Q: The target is a DUF4351 domain-containing protein from Pseudomonadota, possibly a single domain of it.

Target sequence: MMSQFAQDIRKTALQEGRQEGRQEGRQEGEVKGEAKMLLRQLSRRFHPLPDEITERVYGADPNIIESWVDRVLDAKSLDEVFSE

Starting antibody Fv: VH: EVQLQESGPSLVKPSQTLSLTCSVTGDVGNPDMSSWIRKFPGNKLEYMGYISYEGTTGYHPSLKSRISITRDTSKNQHYLQLSSVTTEDTATYYCANKSPAYWGEGTLVTVSA VL: DIVLTQSPATLSVTPGDSVSLSCRASQSVYLLNHWYQQKSHESPRLLIKYTNERLSGIPSRFSGSGSGTDFTLSINSVETEDFGMYFCQQTHNLPKTFGGGTKLEIK

This is the structural model for those sequences.
């Protein structure tokens, strides 16, 4: 028979695991959302987009994505968005 | 919908250069990444390298001294040259378009004296 | 090179079973994991890209999940046309690499 103490430990561990999973999912969703918004703007300005651009954007760090977002409205070409 | 077809020799002697052509037909669309992938006996896949939509190449480090990937966008073709082949280069060679890849039919190349 | 380890090497199942195929990366590839199916005498076919994005025309019984280093391809209620090889691929780091494959075969 499992003690109340053991039951409480198990319950606390399950709650912590569920909360960590939810937080990780939210962070990934926010990064993927930023990437999708950039890709939408790139498509509007430079359609049609090569599929490799989607891969490049999904593989970038968030701060790099944000720098590309800053350039997308003023860039004259697709390559200019990704230049440093 | 696009189709990719490899063409070239099926038998190559050791020390020669393997040359393959990938022809892309159908709704070709925009320039995109073009690549070569090979499958060894035993189902091991190796991504050999690519040429990006802007023309920049990237090669597998173990092949870098022997590989060249080029393209002719007006013909919707890209090419593989692999020099100094050995029997360990025997594989099915696939061309591919886009990333992640859409694959051609594959062509078996045997390197044998 | 990022090593992708697929397990099990072989899955023997009866049509109607549900299965999970594992792909583990030696370091994080974030969401840049993709799944291909290769049937006998055919070329690989892209099933799922970016961890969980199923391509148009792929049956809904296929789904992908995971992130970072651990990825799973799930097939609910395997059908006879599903037997064949399954490969995962990472495209985060160069060289792009594939797993060793999982063979899905009839029991």
């Amino acid at each position: 028979m499992m003690s109340q103490f053991a039951q409480d430990i198990r319950k606390t561990a399950l709650q912590e695991g569920r909360q960590e999973g939810r937080q990780e999912g939210r962070q990934e969703g926010e990064v993927k959302g930023e990437a999708k918004m950039l890709l939408r703007q790139l498509s509007r300005r430079f359609h049609p987009l090569p599929d490799e651009i989607t891969e490049r954007v999904y593989g970038a760090d968030p701060n790099i994505i944000e720098s590309w977002v800053d350039r997308v409205l003023d860039a004259k070409s697709l390559d200019e968005v990704f230049s440093e | 919908e696009v189709q990719l077809q490899e063409s070239g020799p099926s038998l190559v002697k050791p020390s020669q250069t393997l040359s393959l052509t990938c022809s892309v037909t159908g709704d070709v669309g925009n320039p995109d990444m073009s690549s070569w992938i090979r499958k060894f006996p035993g189902n091991k896949l190796e991504y050999m390298g690519y040429i990006s939509y802007e023309g920049t190449t990237g090669y597998h480090p173990s092949l870098k001294s022997r590989i060249s990937i080029t393209r002719d966008t007006s013909k919707n073709q890209h090419y593989l040259q692999l020099s100094s082949v050995t029997t360990e280069d025997t594989a099915t060679y696939y061309c591919a378009n886009k990333s992640p890849a859409y694959w051609g039919e594959g062509t078996l190349v045997t390197v044998s004296a | 090179d990022i090593v992708l380890t697929q397990s099990p090497a072989t899955l023997s199942v009866t049509p109607g079973d549900s299965v999970s195929l594992s792909c583990r990366a030696s370091q994080s590839v974030y969401l840049l994991n993709h799944w291909y199916q290769q049937k006998s005498h055919e070329s690989p076919r892209l099933l799922i890209k970016y961890t969980n994005e199923r391509l148009s025309g792929i049956p809904s019984r296929f789904s992908g999940s995971g992130s970072g280093t651990d990825f799973t391809l799930s097939i609910n209620s395997v059908e006879t046309e599903d037997f064949g090889m399954y490969f995962c691929q990472q495209t985060h780091n160069l060289p792009k690499t594939f797993g060793g494959g999982t063979k899905l075969e009839i029991k």

A: Every structure and outcome here is predicted by computation, not measured.

Q: What does L:T91Y + L:H92Y do?

A: L:Thr91 hydrogen-bonds to target Glu55, and L:His92 grazes Gly59 (numbering is sequential along each chain; unprefixed residues are the target's). The mutant ranks worse than the start. No reliable pose emerges, so crowding by the tyrosines is only a guess.

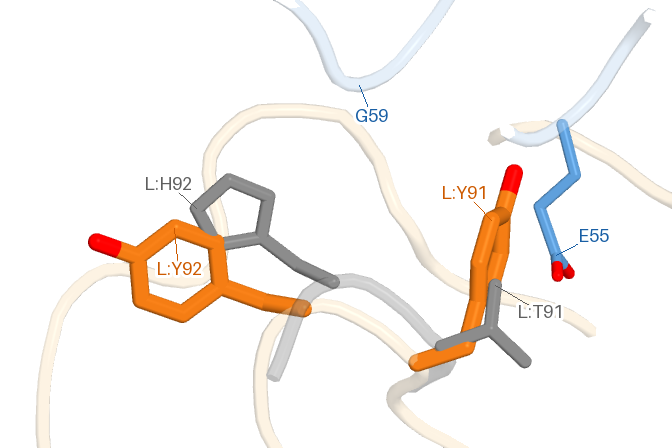
L:T91Y + L:H92Y overlaid on the earlier pose near Glu55 and Gly59, with old side chains gray, new ones orange and target residues blue. Each close-up shows one of several predicted models, with close polar atoms joined by dashes; the description keeps to bonds found in a majority of the models.

Q: And L:H92R alone, at that same light contact with Gly59?

A: Predicted affinity rises, making this the incumbent. Arginine packs against Gly59, hydrogen-bonds to its backbone and forms a salt bridge with Asp61. Its length and positive charge probably suit this acidic loop.

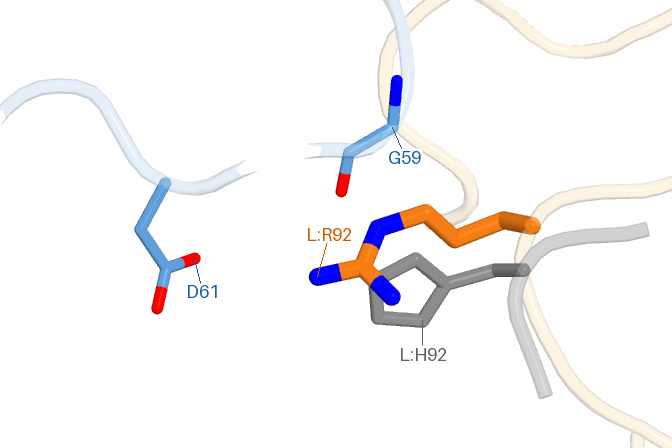
L:H92R beside Gly59 and Asp61.

Q: What about L:L32V + L:N52D?

A: L:Leu32 rests on Tyr58 and Gly59, while L:Asn52 brushes Lys32. Computed binding goes up, and both substitutions are kept. Valine retains Tyr58, aspartate lies near Lys32 and Lys36, and L:Tyr30 gains contact with Gly59, Ala60 and Asp61, though H:Asp32 loses contacts. The smaller valine may let its loop settle closer, but neither substitution can be credited separately.

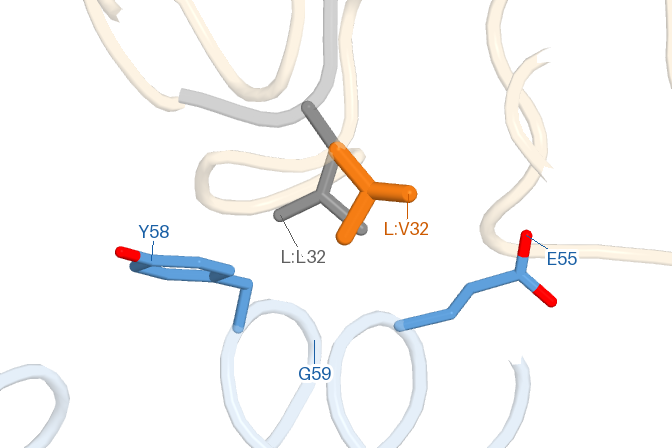
L:L32V with Glu55, Tyr58 and Gly59.

Q: How does L:T91S + L:K96Y fare?

A: Both original residues engage Glu55, L:Thr91 by hydrogen bond and L:Lys96 by salt bridge. The mutant ranks far worse than the incumbent. Serine keeps the hydrogen bond, but tyrosine hardly reaches Glu55, so the lost charge pairing is the likelier cause.

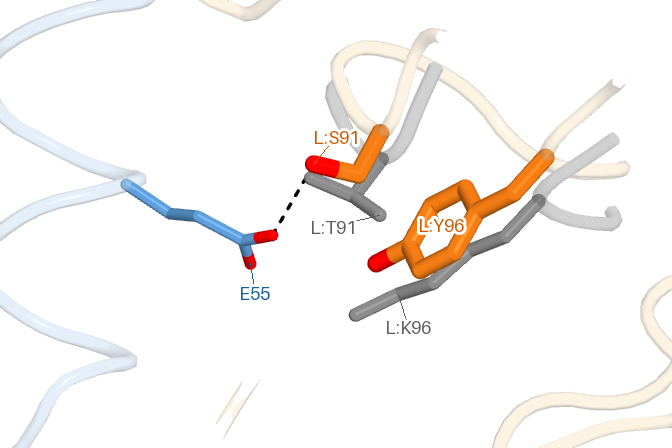
L:T91S + L:K96Y around Glu55.

Q: Suppose the pair is H:S99R + L:T91S?

A: Like L:Thr91, H:Ser99 hydrogen-bonds to Glu55, and its backbone bonds to Asp51. Predicted affinity falls. L:Ser91 still holds Glu55, whereas arginine trades both of H:Ser99's bonds for a salt bridge with Asp51, apparently a poor exchange.

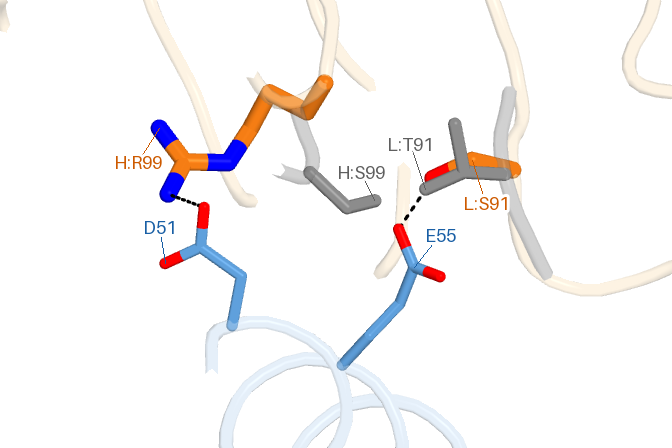
H:S99R + L:T91S with Asp51 and Glu55.

Q: What happens with L:L31F + L:Y50Q?

A: L:Leu31 packs against Lys32 and Tyr58, with a backbone bond to the latter. L:Tyr50 lies across Thr54, Glu55 and Tyr58 and bonds to the Glu55 backbone. The pair is predicted to be severely damaging. Phenylalanine loses Tyr58, glutamine loses Thr54 and Glu55, and L:Tyr30's packing disappears. Either substitution could be loosening the fit along this helix.

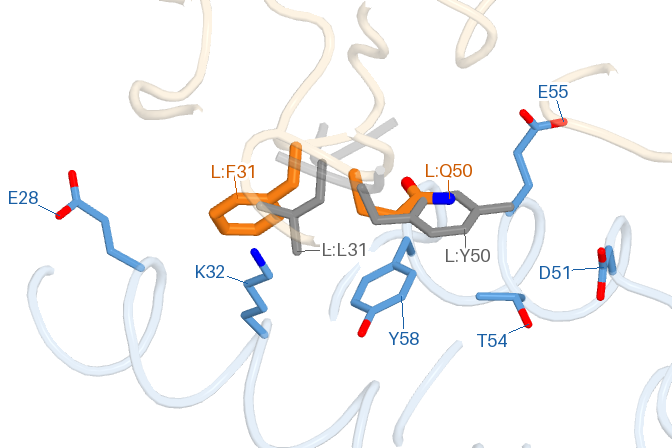
L:L31F + L:Y50Q near Lys32, Thr54, Glu55 and Tyr58.

Q: And H:S99Y + L:Y30N?

A: H:Ser99 links Asp51 and Glu55; L:Tyr30 covers Gly59 through Asp61 and hydrogen-bonds to Asp61. Computed binding goes down. The new tyrosine engages Asp51 but not Glu55, and asparagine only bonds to the Gly59 backbone, probably being too small to cover the loop.

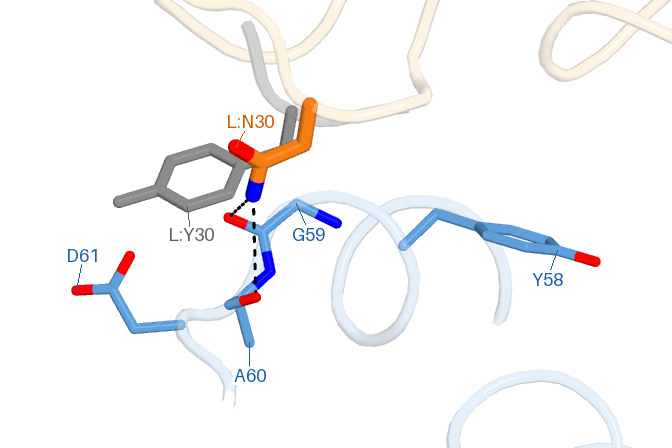
L:Y30N beside Tyr58, Gly59, Ala60 and Asp61.

Q: What of H:S99T + L:L31E?

A: These replace the same serine and the leucine against Lys32 and Tyr58. The mutant ranks worse. Threonine bonds to Asp51 but misses Glu55, while glutamate touches Lys32 without a salt bridge and loses Tyr58. Both original shapes seem to fit better, though their effects are not separated.

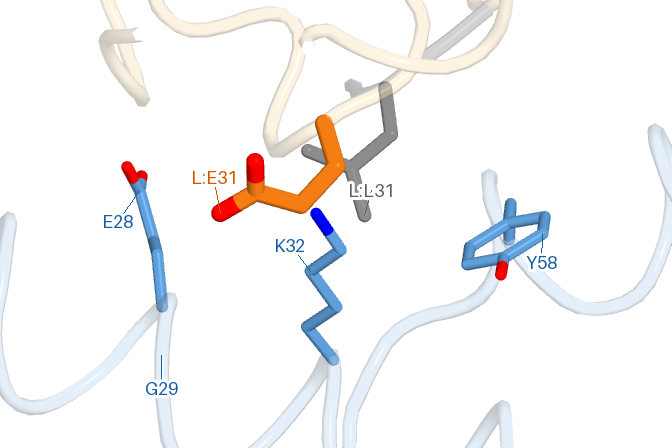
L:L31E with Glu28, Gly29, Lys32 and Tyr58.

Q: How about H:D32T + L:V32L?

A: H:Asp32 sits near the like-charged Asp51, and L:Val32 packs against Tyr58. Predicted affinity falls sharply. Threonine removes the charge but scarcely touches Asp51. The restored leucine reaches Glu55, Tyr58 and Gly59, yet L:Tyr30 loses Ala60 and Asp61, and L:Leu31 loses its backbone bond. Extra bulk may displace these neighbours.

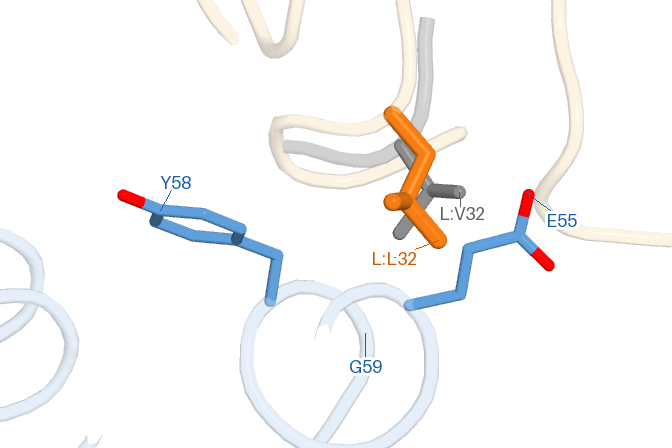
L:V32L against Glu55, Tyr58 and Gly59.

Q: What comes of H:M33Y + L:Y50N?

A: H:Met33 rests on Glu52, and L:Tyr50 spans Thr54, Glu55 and Tyr58. Computed binding goes down steeply. H:Tyr33 adds a hydrogen bond to Glu52, but asparagine retains only Tyr58. As with glutamine there, losing the broad aromatic ring is the likely cost.

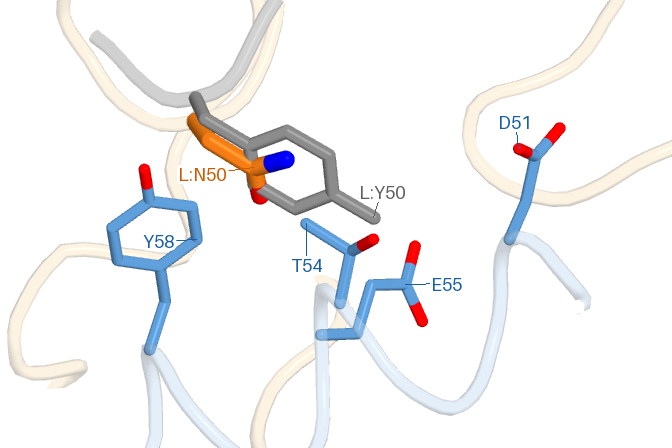
L:Y50N near Asp51, Thr54, Glu55 and Tyr58.

Q: And H:N30T + L:D52Q?

A: H:Asn30 packs against Pro48, while L:Asp52 only skims Lys32 and Lys36. This ranks worse. Threonine just grazes Pro48 and Pro50, and glutamine grazes Lys32. Looser packing or the lost negative charge near the lysines could be responsible.

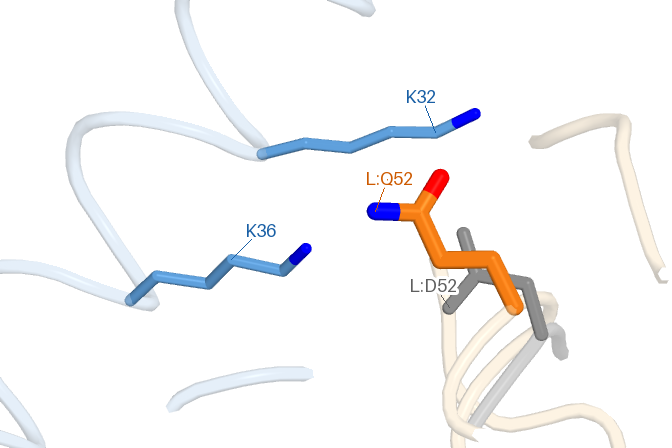
L:D52Q beside Lys32 and Lys36.

Q: What does H:N30I + L:V32Y give?

A: The original residues contact Pro48 and Tyr58, respectively. The mutant ranks far worse and has no dependable pose, so contacts cannot explain it. Crowding by tyrosine would be consistent with the leucine result at that position.

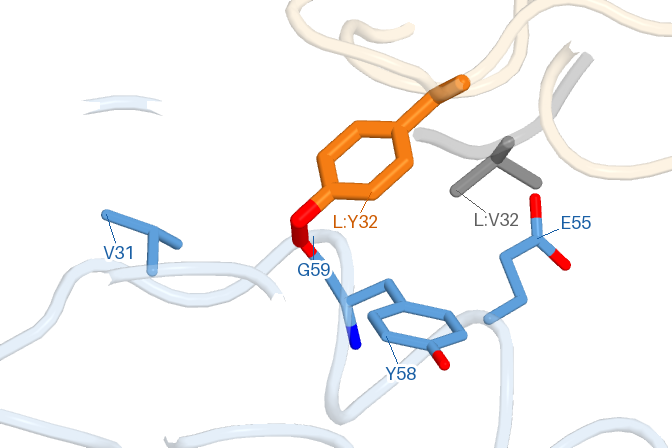
L:V32Y with Val31, Glu55, Tyr58 and Gly59.

Q: How does H:Y53W + L:D52Q compare?

A: H:Tyr53 packs against Pro50 and Glu52, its backbone bonding to Glu52; L:Asp52 lies near the two lysines. The combination is predicted to be damaging. Tryptophan makes only glancing contact, perhaps fitting poorly. Glutamine hydrogen-bonds to Lys32 here, yet both mutants carrying it trail the incumbent, hinting that charge matters.

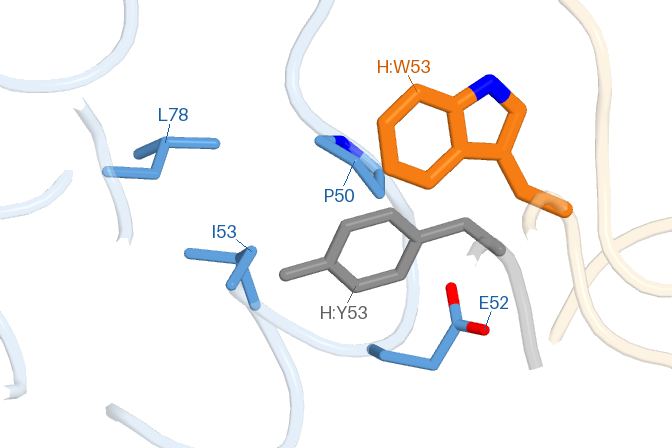
H:Y53W near Pro50, Glu52, Ile53 and Leu78.

Q: What about H:S99R + L:R92H?

A: H:Ser99 bonds to Asp51 and Glu55, and L:Arg92 to the Gly59 backbone. Predicted affinity falls a long way. H:Arg99 hardly touches Asp51, histidine packs on Gly59 without the bond, and H:Tyr53's packing and L:Tyr50's bond are lost. Both substitutions probably contribute, given the earlier results at these positions.

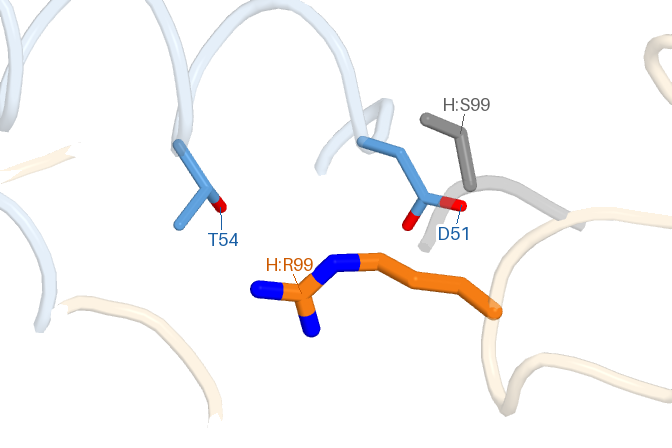
H:S99R near Asp51 and Thr54, with the old binder overlaid on the new pose.

Q: And H:P31K + L:T91S?

A: H:Pro31 has no stable target contact, and L:Thr91 hydrogen-bonds to Glu55. The pair is predicted to be advantageous and becomes the incumbent. Lysine packs against Pro50, H:Met33 gains a backbone bond to Asp51, and H:Ser99 packs against Asp51, while L:Ser91 only brushes Glu55. Removing proline may free the loop to approach, though neither substitution is isolated.

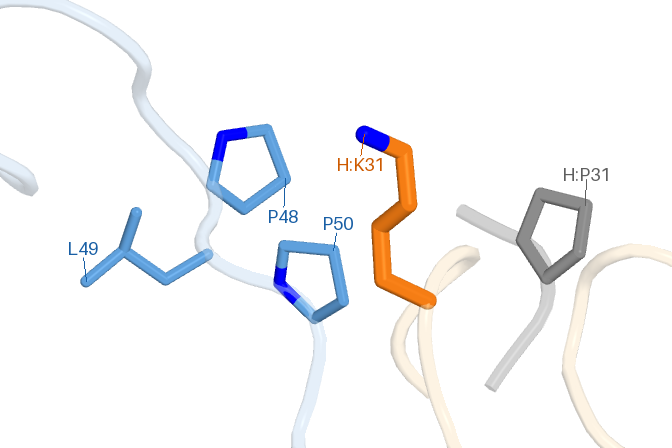
H:P31K beside Pro48, Leu49 and Pro50.

Q: Which design is best overall?

A: That last mutant, carrying H:P31K + L:L32V + L:N52D + L:T91S + L:H92R. It ranks far better than the start, with moderate confidence in its predicted interface.

Final sequence: VH: EVQLQESGPSLVKPSQTLSLTCSVTGDVGNKDMSSWIRKFPGNKLEYMGYISYEGTTGYHPSLKSRISITRDTSKNQHYLQLSSVTTEDTATYYCANKSPAYWGEGTLVTVSA VL: DIVLTQSPATLSVTPGDSVSLSCRASQSVYLVNHWYQQKSHESPRLLIKYTDERLSGIPSRFSGSGSGTDFTLSINSVETEDFGMYFCQQSRNLPKTFGGGTKLEIK

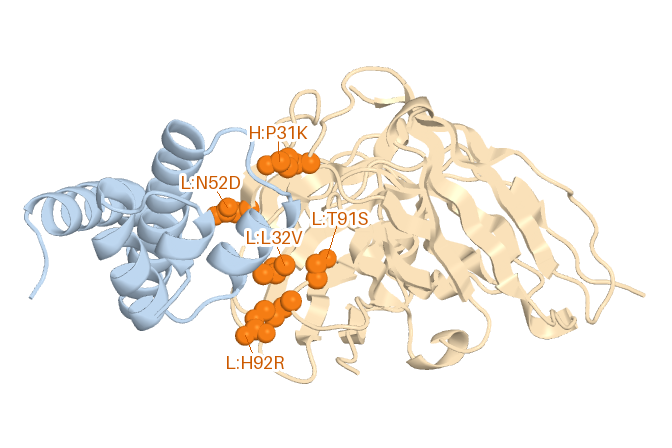
The final complex, with the target pale blue, the binder pale orange and side chains that differ from the start as orange spheres.

Q: What does this target want from a binder?

A: The predictions favor positive L:Lys96 and small, polar H:Ser99 at Glu55, with aromatic L:Tyr50 across Thr54, Glu55 and Tyr58. Tyr58 suits aliphatic L:Leu31 and compact L:Val32. The Gly59 to Asp61 loop favors the ring of L:Tyr30 and the long, positive L:Arg92, the only gain shown by a lone substitution. Acidic L:Asp52 forms a salt bridge with Lys32 in the final model, while H:Lys31, H:Met33 and H:Tyr53 cover Pro50 through Glu52.

With the caveat that most substitutions come in pairs, the predictions disfavor enlarging H:Ser99 or L:Val32, swapping L:Tyr30 or L:Tyr50 for amides, and removing the charge at L:Asp52, L:Arg92 or L:Lys96.